# Side-chain changes in a minibinder against UniProt B1L550

The target was the protein with UniProt accession B1L550, or possibly one domain of it.

Target sequence: MRLPEELLERARDIHSEAPSHRIKLDRVGSFGLKVPVEFKGFLLLAEADVWVSLPEGRRGVDLSRQVEAIYELSNPPKDPFSLCREAAISLLEKLNYADSSGVSIRFDAPLQDGESLKYYGVEISSIASDEIINKIRVEILGMTACPCTAELIRAYKSSEIAATHTQRSLGILEVSTKAEHPDPDKLASIIERAMSSPLRTYTKRPDEGGLVIRSLSNARLAEDVVREMIHLFLEEFGHLPEDTHILAAVRSMESVHMHDIYAERSFSLDEIRKEISSH

Starting binder sequence: SLTITVKVIIAGKEVWIWIYFHGISEEVKEKVLEKLLEEIRKIAEELGVTIEYTIYVYNGEIGVRIYVKGDDPEKLLEAIARIIELAAELAKKLGDPELAKELKERAKEYIERLEKREE

The two are predicted to dock like this:
Amino acid sequence: MRLPEELLERARDIHSEAPSHRIKLDRVGSFGLKVPVEFKGFLLLAEADVWVSLPEGRRGVDLSRQVEAIYELSNPPKDPFSLCREAAISLLEKLNYADSSGVSIRFDAPLQDGESLKYYGVEISSIASDEIINKIRVEILGMTACPCTAELIRAYKSSEIAATHTQRSLGILEVSTKAEHPDPDKLASIIERAMSSPLRTYTKRPDEGGLVIRSLSNARLAEDVVREMIHLFLEEFGHLPEDTHILAAVRSMESVHMHDIYAERSFSLDEIRKEISSH
Amino acid sequence: SLTITVKVIIAGKEVWIWIYFHGISEEVKEKVLEKLLEEIRKIAEELGVTIEYTIYVYNGEIGVRIYVKGDDPEKLLEAIARIIELAAELAKKLGDPELAKELKERAKEYIERLEKREE
């Protein structure tokens, strides 16, 4: 099943030819690669995408070299942030015709939850050209409690009832920076602290009651969850470069509606500081 | 028939420079590399920056990955410019004066960054 190697000398190198239409491509890659990573003592299966730019004068990308670039670095398994950055640099070395490269790595991160684990979504990327830009997106579920319904029920004639609807809400923080990737656990903590209460894998009745009471005592609009995420982010990560870009968002699966509520703000650190200081 | 390709990545106090040699004989490649590395060591000593390099072979072609590290951004930019100028000199010696001219212009861009920082 192996063809003679002498054929390599006679065959055209299709990839190095000029294309019929001389149009550069921004991303040509191998997507959905399975890679092992080591994250905080856990061995995890991650999914990776790798790509490079392709100049107008080159017909194709050596796709086997893309896969080689990340797989050589993934054995033995190592920290996903190092893998991401090193693979992005290795892509530019191995595919010397490219002006830029990128690597994305996605995994579910374990988080201690009492005597159990829960998981949150992480996607990191490193994009290399004349500089390296690092991006991280964290998504984690929390509990929100509606303050509008709580106020209406308080005002109701039987005012002894303390109630409102609660629901699962997905919090999102995305950071793009020239600095190292922020710690995903710290980003997840910011999102959870902005919610009315964290979600648990399981609870016993006394603890569950406490979570519900905390949620009612910390009722927040989706808009205010986003504002709190930004406030907490600035406290923890305000030292990042001024051109660092952040997106903070919440998608709330409102328990009394057929639809979700969404709130979002994106900004640079320079922009948000000027906005806050003007008040 | 491009004889030298140069790539540069700057990330804070770290710089990567790749120099690839295309379409020259193995004998000439060895001499070119020896001279290049000798001059790079002099640059590191003069500017007080750390330089490490790796020589590799890719599709029968030889390349050098040069890693530069230093605390002074002015010295880093100067090191980059001087290394690119070495590549320009090599391009001229290898019979590609148009590439040598392009590489010299790229080196000037780093010097212009240096002047801009002083403003």

All complex structures were predicted, and every effect on binding was estimated from those models rather than measured.

## Step 1: A11H

The first change replaced A11, on the binder's first strand, with histidine. The starting design had no reliable placement on the target, so the alanine had no assignable partners. Predicted affinity stayed about the same. The variant's placement was also uncertain, suggesting that an imidazole here was not enough to anchor it. The starting design remained the template, the design on which the next change was made.

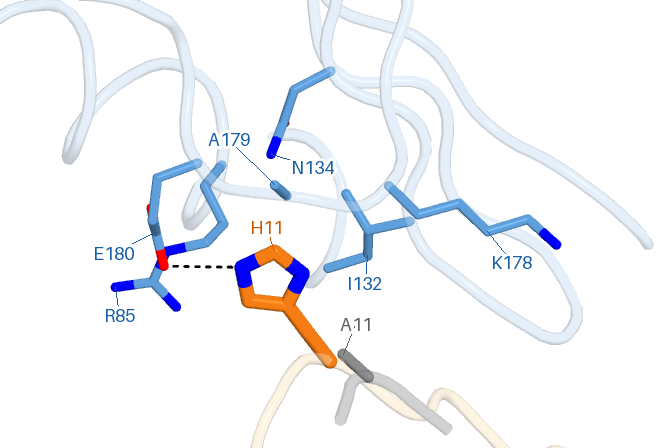
A11H, with the old side chain in gray, the new one in orange, and target R85, I132, N134, K178, A179 and E180 in blue. Only one of the repeated predictions is pictured each time, with dashes for its possible hydrogen bonds; the discussion ignores those that don't recur across predictions.

## Step 2: W16D

Binder W16, on the second strand and likewise without defined partners, became aspartate. The change was predicted to be damaging and was discarded. Neither version docked convincingly, so contacts could not explain the difference, although trading a large aromatic ring for a small carboxylate removed much potential packing surface.

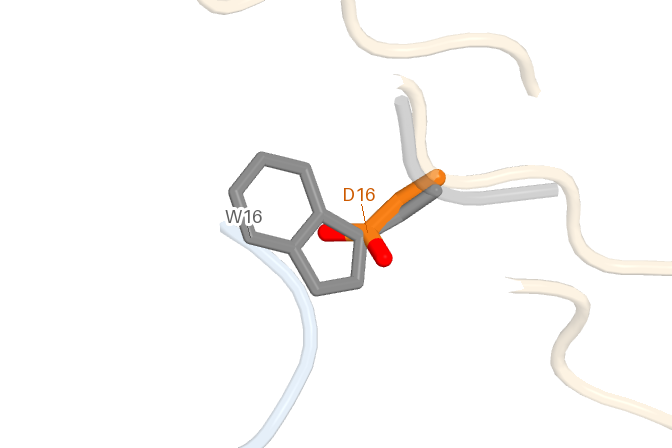
W16D, with the template overlaid on the variant's pose and no target residue near enough to draw.

## Step 3: A11W

Binder A11, still with no assignable contacts, was next changed to tryptophan. Predicted affinity rose, and A11W entered the template.

The binder now adopted a defined position. W11 lay against target R85, I132 and E180 and formed a hydrogen bond to the backbone of target K178. The broad indole probably suited this site because it could cover the isoleucine and the aliphatic stems of two charged residues while offering its NH to the main chain. Alanine and histidine had much less surface to contribute.

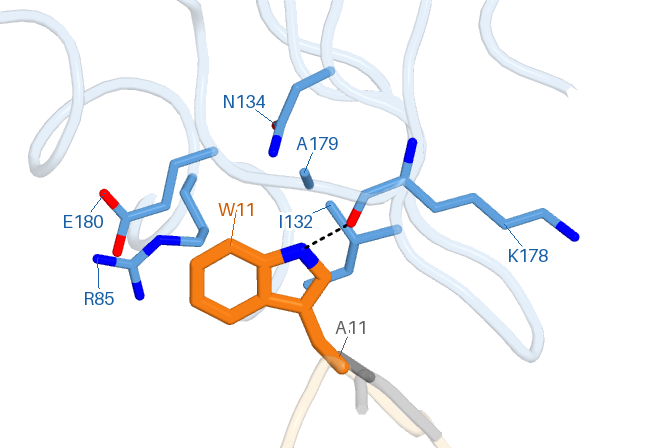
A11W, shown with target R85, I132, N134, K178, A179 and E180.

## Step 4: K7R/G63R

Two arginines were introduced together. Binder K7, on the first strand, had hydrogen-bonded to the backbone of target L92, L95, N96 and A98 and rested against N96, whereas binder G63, on the fourth, had no consistent partner. The pair was predicted to be tolerated but offered no clear gain, and the template was unchanged.

R7 kept the backbone bonds except that to L95 and leaned on L92, while binder R63 only grazed target E93. Binder Y56 and Y58 lost their packing against target E93 and K94, respectively, and binder N59 lost a hydrogen bond to target R65. Arginine, another long cationic donor, apparently could do much of the lysine's job.

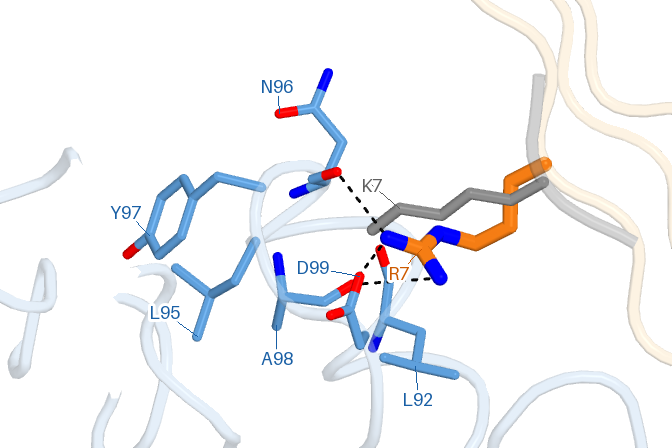
K7R, shown with target L92, L95, N96, Y97, A98 and D99.

## Step 5: K7I

Isoleucine then replaced binder K7, the lysine bonded to the target's main chain where a helix gave way to a loop. This variant was predicted to bind far more weakly and was set aside. It no longer had a dependable docking position. Backbone carbonyls at the end of a helix welcome a positively charged donor, and isoleucine's lack of both charge and donor group was the likely cause.

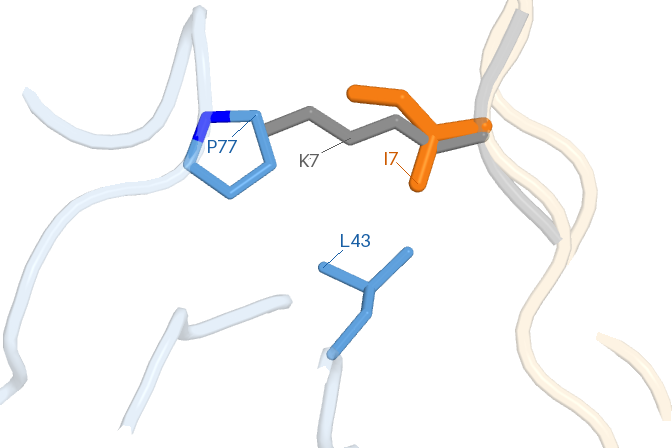
K7I, with the template overlaid on the variant's pose and target L43 and P77 drawn.

## Step 6: K7H/I9H

Histidine was placed at two first-strand positions: K7, with its bonds to the target backbone, and I9, which had nestled against target L92 and I132. Predicted affinity fell sharply, and neither change was kept.

The complex was too uncertain for new contacts to be assigned. Histidine may have been too short and too weakly charged to replace lysine, or too polar to replace isoleucine between two hydrophobic residues, but the two effects could not be separated.

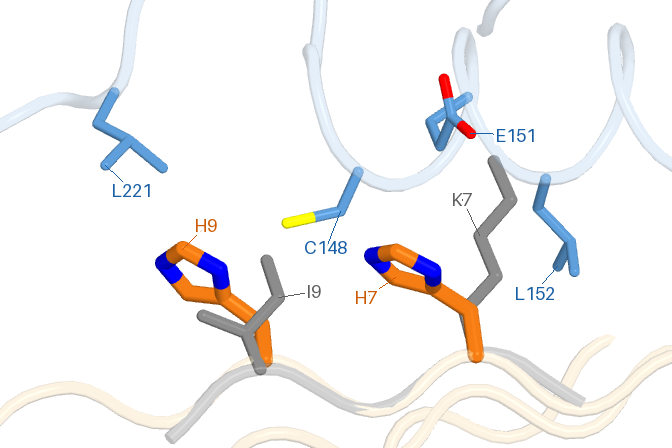
K7H/I9H, with the template overlaid on the variant's pose and target C148, E151, L152 and L221 drawn.

## Step 7: V8T/E61Y

Binder V8, on the first strand, became threonine, and E61, on the fourth, became tyrosine. The valine had brushed target S129 and D130, and the glutamate had just reached target N96. The combination was predicted to be advantageous, and both changes joined A11W in the template.

T8 and Y61 made the same marginal contacts as their predecessors, while binder I9 gained packing against target E131. A small adjustment in how the sheet sat may have helped, but the direct contacts did not explain the gain, and neither change could be credited alone.

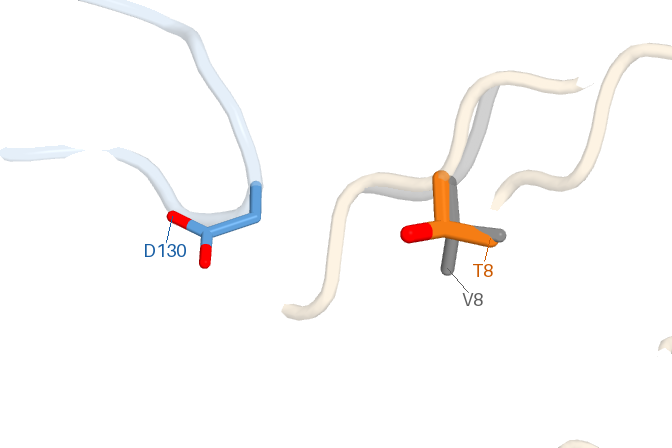
V8T, shown with target D130.

## Step 8: W16S

Binder W16, which in the current template reached from the second strand to I89 on a target helix, was reduced to serine. A large fall in predicted affinity followed, so the tryptophan stayed. The variant could not be placed reliably. Together with the aspartate result, this suggested that a small polar side chain could not replace the hydrophobic cover given by the indole.

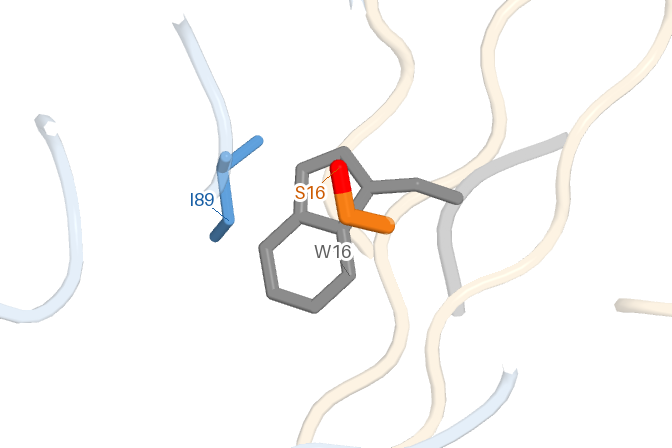
W16S, shown with target I89.

## Step 9: W18Y

Further along the second strand, binder W18 was changed to tyrosine. The tryptophan had contacted target I89 and E93 and hydrogen-bonded to the latter. The variant was predicted to bind more weakly and was not carried forward.

Y18 still lay against E93 but lacked the hydrogen bond and the I89 contact. Binder I9 lost target E131, although binder Y58 gained a bond to the backbone of target K94 and binder N59 gained packing against target R65. One possible cost was bringing a hydroxyl to the interface without a hydrogen-bond partner on the target.

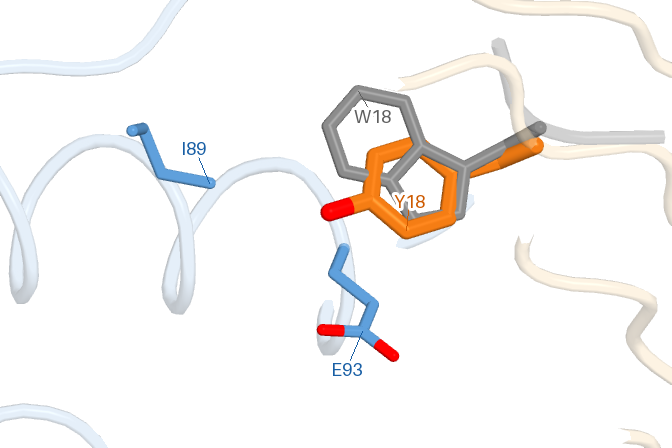
W18Y, shown with target I89 and E93.

## Step 10: W18H

Histidine was the next substitute for binder W18 and its contacts with target I89 and E93. This change was predicted to be severely damaging, and the template stood. No trustworthy binding arrangement remained. Since histidine can also donate a hydrogen bond, its smaller size and greater polarity seemed the likelier problem.

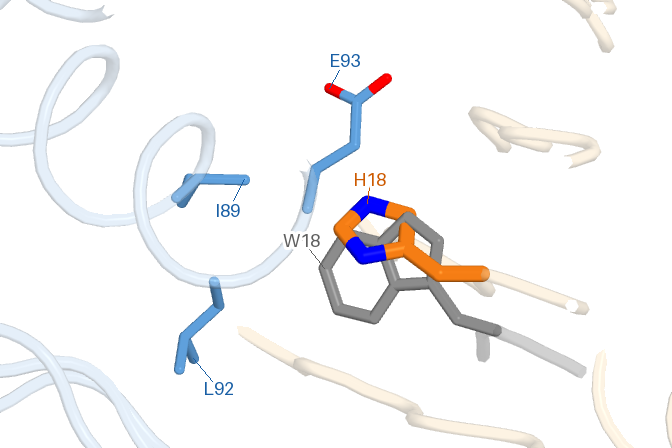
W18H, shown with target I89, L92 and E93.

## Step 11: W18F

The same tryptophan, lying over target I89 and bonded to target E93, was then changed to phenylalanine. The resulting binder was predicted to bind more tightly, and W18F was added to the template.

F18 rested against E93 alone, and binder Y58 gained a hydrogen bond to target R65. The indole's hydrogen bond and its I89 contact were therefore dispensable. As tyrosine had made the same direct contact yet lowered predicted affinity, the position appeared to favor a nonpolar ring, perhaps because it was less costly to remove from water.

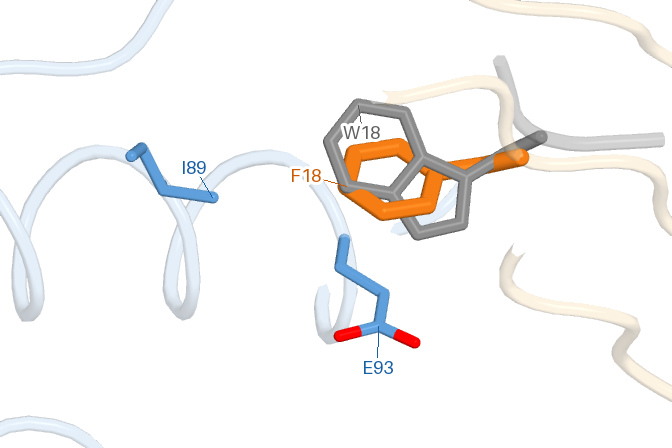
W18F, shown with target I89 and E93.

## Step 12: W11Y/Y20Q

Binder W11 became tyrosine, and Y20, on the second strand, became glutamine. W11 had covered target R85, I132 and E180 and bonded to the K178 backbone, while Y20 had bonded to the backbone of target E93 and leaned on N96. Predicted affinity fell, and the pair was dropped.

Y11 kept the tryptophan's packing partners, added target A179, and exchanged the K178 bond for bonds to target N134 and the E180 backbone. Q20 retained the E93 bond but lost the N96 packing. Binder F18 gained target I89, and binder Y58 gained target K94 and switched its hydrogen bond from target R65 to E68. The binder's own R65 stopped packing against target E93. The new contacts apparently did not offset the losses, perhaps of aromatic surface, though either change could have been responsible.

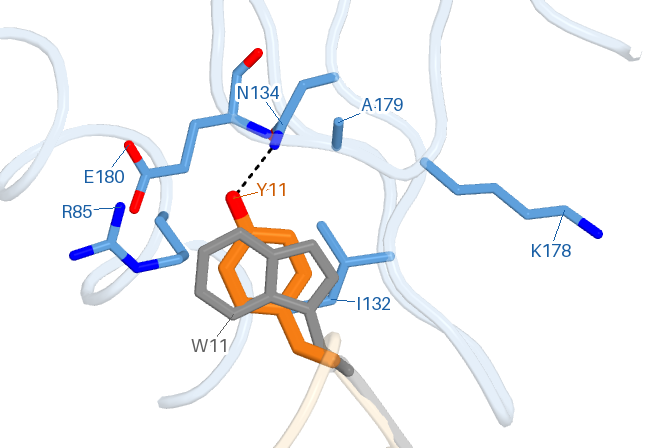
W11Y, shown with target R85, I132, N134, K178, A179 and E180.

## Step 13: T8Y/R65Y

Tyrosines replaced binder T8, which had only skimmed target S129 and D130, and binder R65, which had extended from the fourth strand to lie against target E93 and form a salt bridge with it. The variant was predicted to bind much more weakly and was rejected. Its position on the target was unresolved. Loss of the charge pair was a plausible cause, although crowding at position 8 could also have contributed.

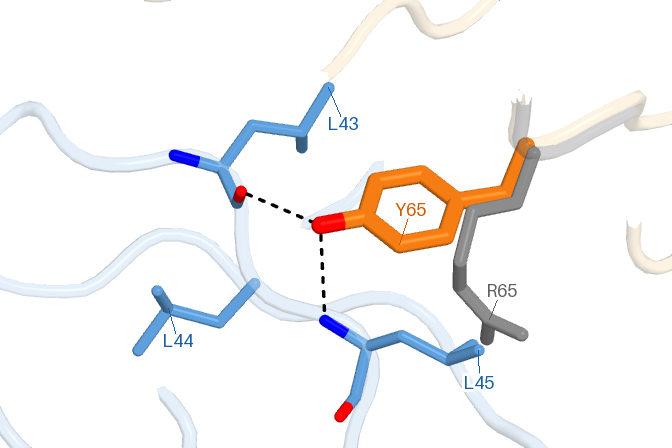
Binder R65Y, with the template overlaid on the variant's pose and target L43, L44 and L45 drawn.

## Step 14: I9S/Y56K

Binder I9, which had sat among target I89, L92, E131 and I132, became serine. Binder Y56, on the third strand, which had both packed against and hydrogen-bonded to target E93, became lysine. Predicted affinity fell steeply, and the template was retained.

The model gave no dependable contacts. Serine probably left a hydrophobic patch uncovered, and lysine, despite a charge complementary to E93, lacked the tyrosine's flat surface. Their separate contributions remained unknown.

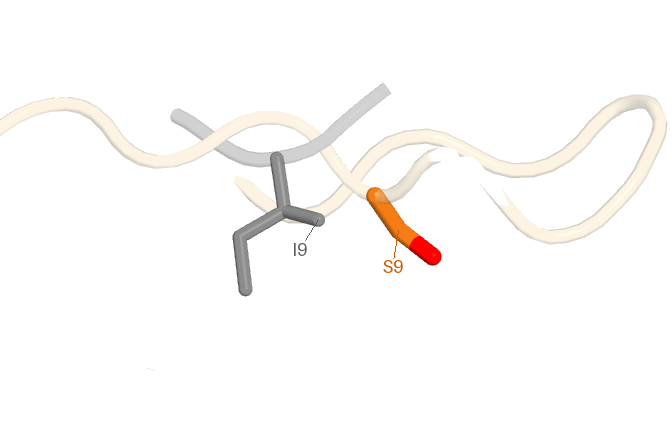
I9S, with the template overlaid on the variant's pose and no target residue near enough to draw.

## The design carrying V8T/A11W/W18F/E61Y

The best design overall was the template established in step 11. Its predicted affinity was far above that of the starting design, although its interface was modelled with only moderate confidence.

Final binder sequence: SLTITVKTIIWGKEVWIFIYFHGISEEVKEKVLEKLLEEIRKIAEELGVTIEYTIYVYNGYIGVRIYVKGDDPEKLLEAIARIIELAAELAKKLGDPELAKELKERAKEYIERLEKREE

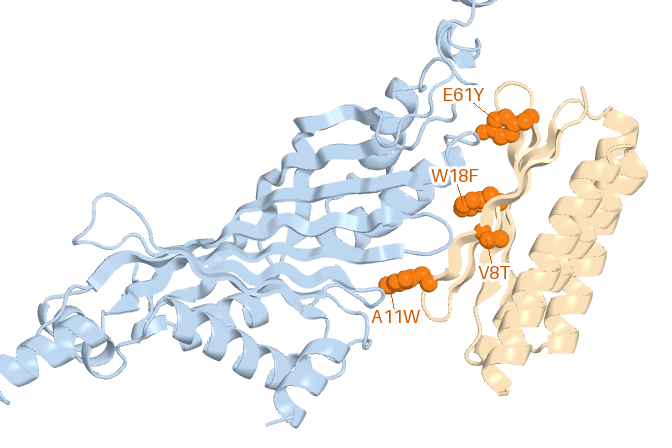
The whole final complex, with the target in pale blue, the binder in pale orange, and the side chains changed by V8T/A11W/W18F/E61Y as orange spheres.

## What the predictions favored

On the binder's first strand, the predictions favored a long cationic donor at position 7 for the target backbone between L92 and A98, and tryptophan at 11 against target R85, I132 and E180. A hydrophobic residue at 9 also appeared important, though it was changed only in pairs. Binder I10 added a main-chain hydrogen bond with target D130.

Facing the target helix, the preferred residues were a large aromatic at 16 over target I89 and phenylalanine at 18 against target E93. That glutamate was also engaged by binder Y20, Y56 and R65, suggesting a preference for aromatic donors and a positive charge around it, again on the evidence of paired changes. Binder H22 and Y58 bonded to target N96 and R65, respectively, but were never varied, and the peripheral T8 and Y61 were favored as a pair.

The predictions argued against removing the cationic donor at binder position 7, placing small polar residues at 16, or using polar rings at 18. Less directly, they also disfavored making position 9 polar or giving up the salt bridge to target E93.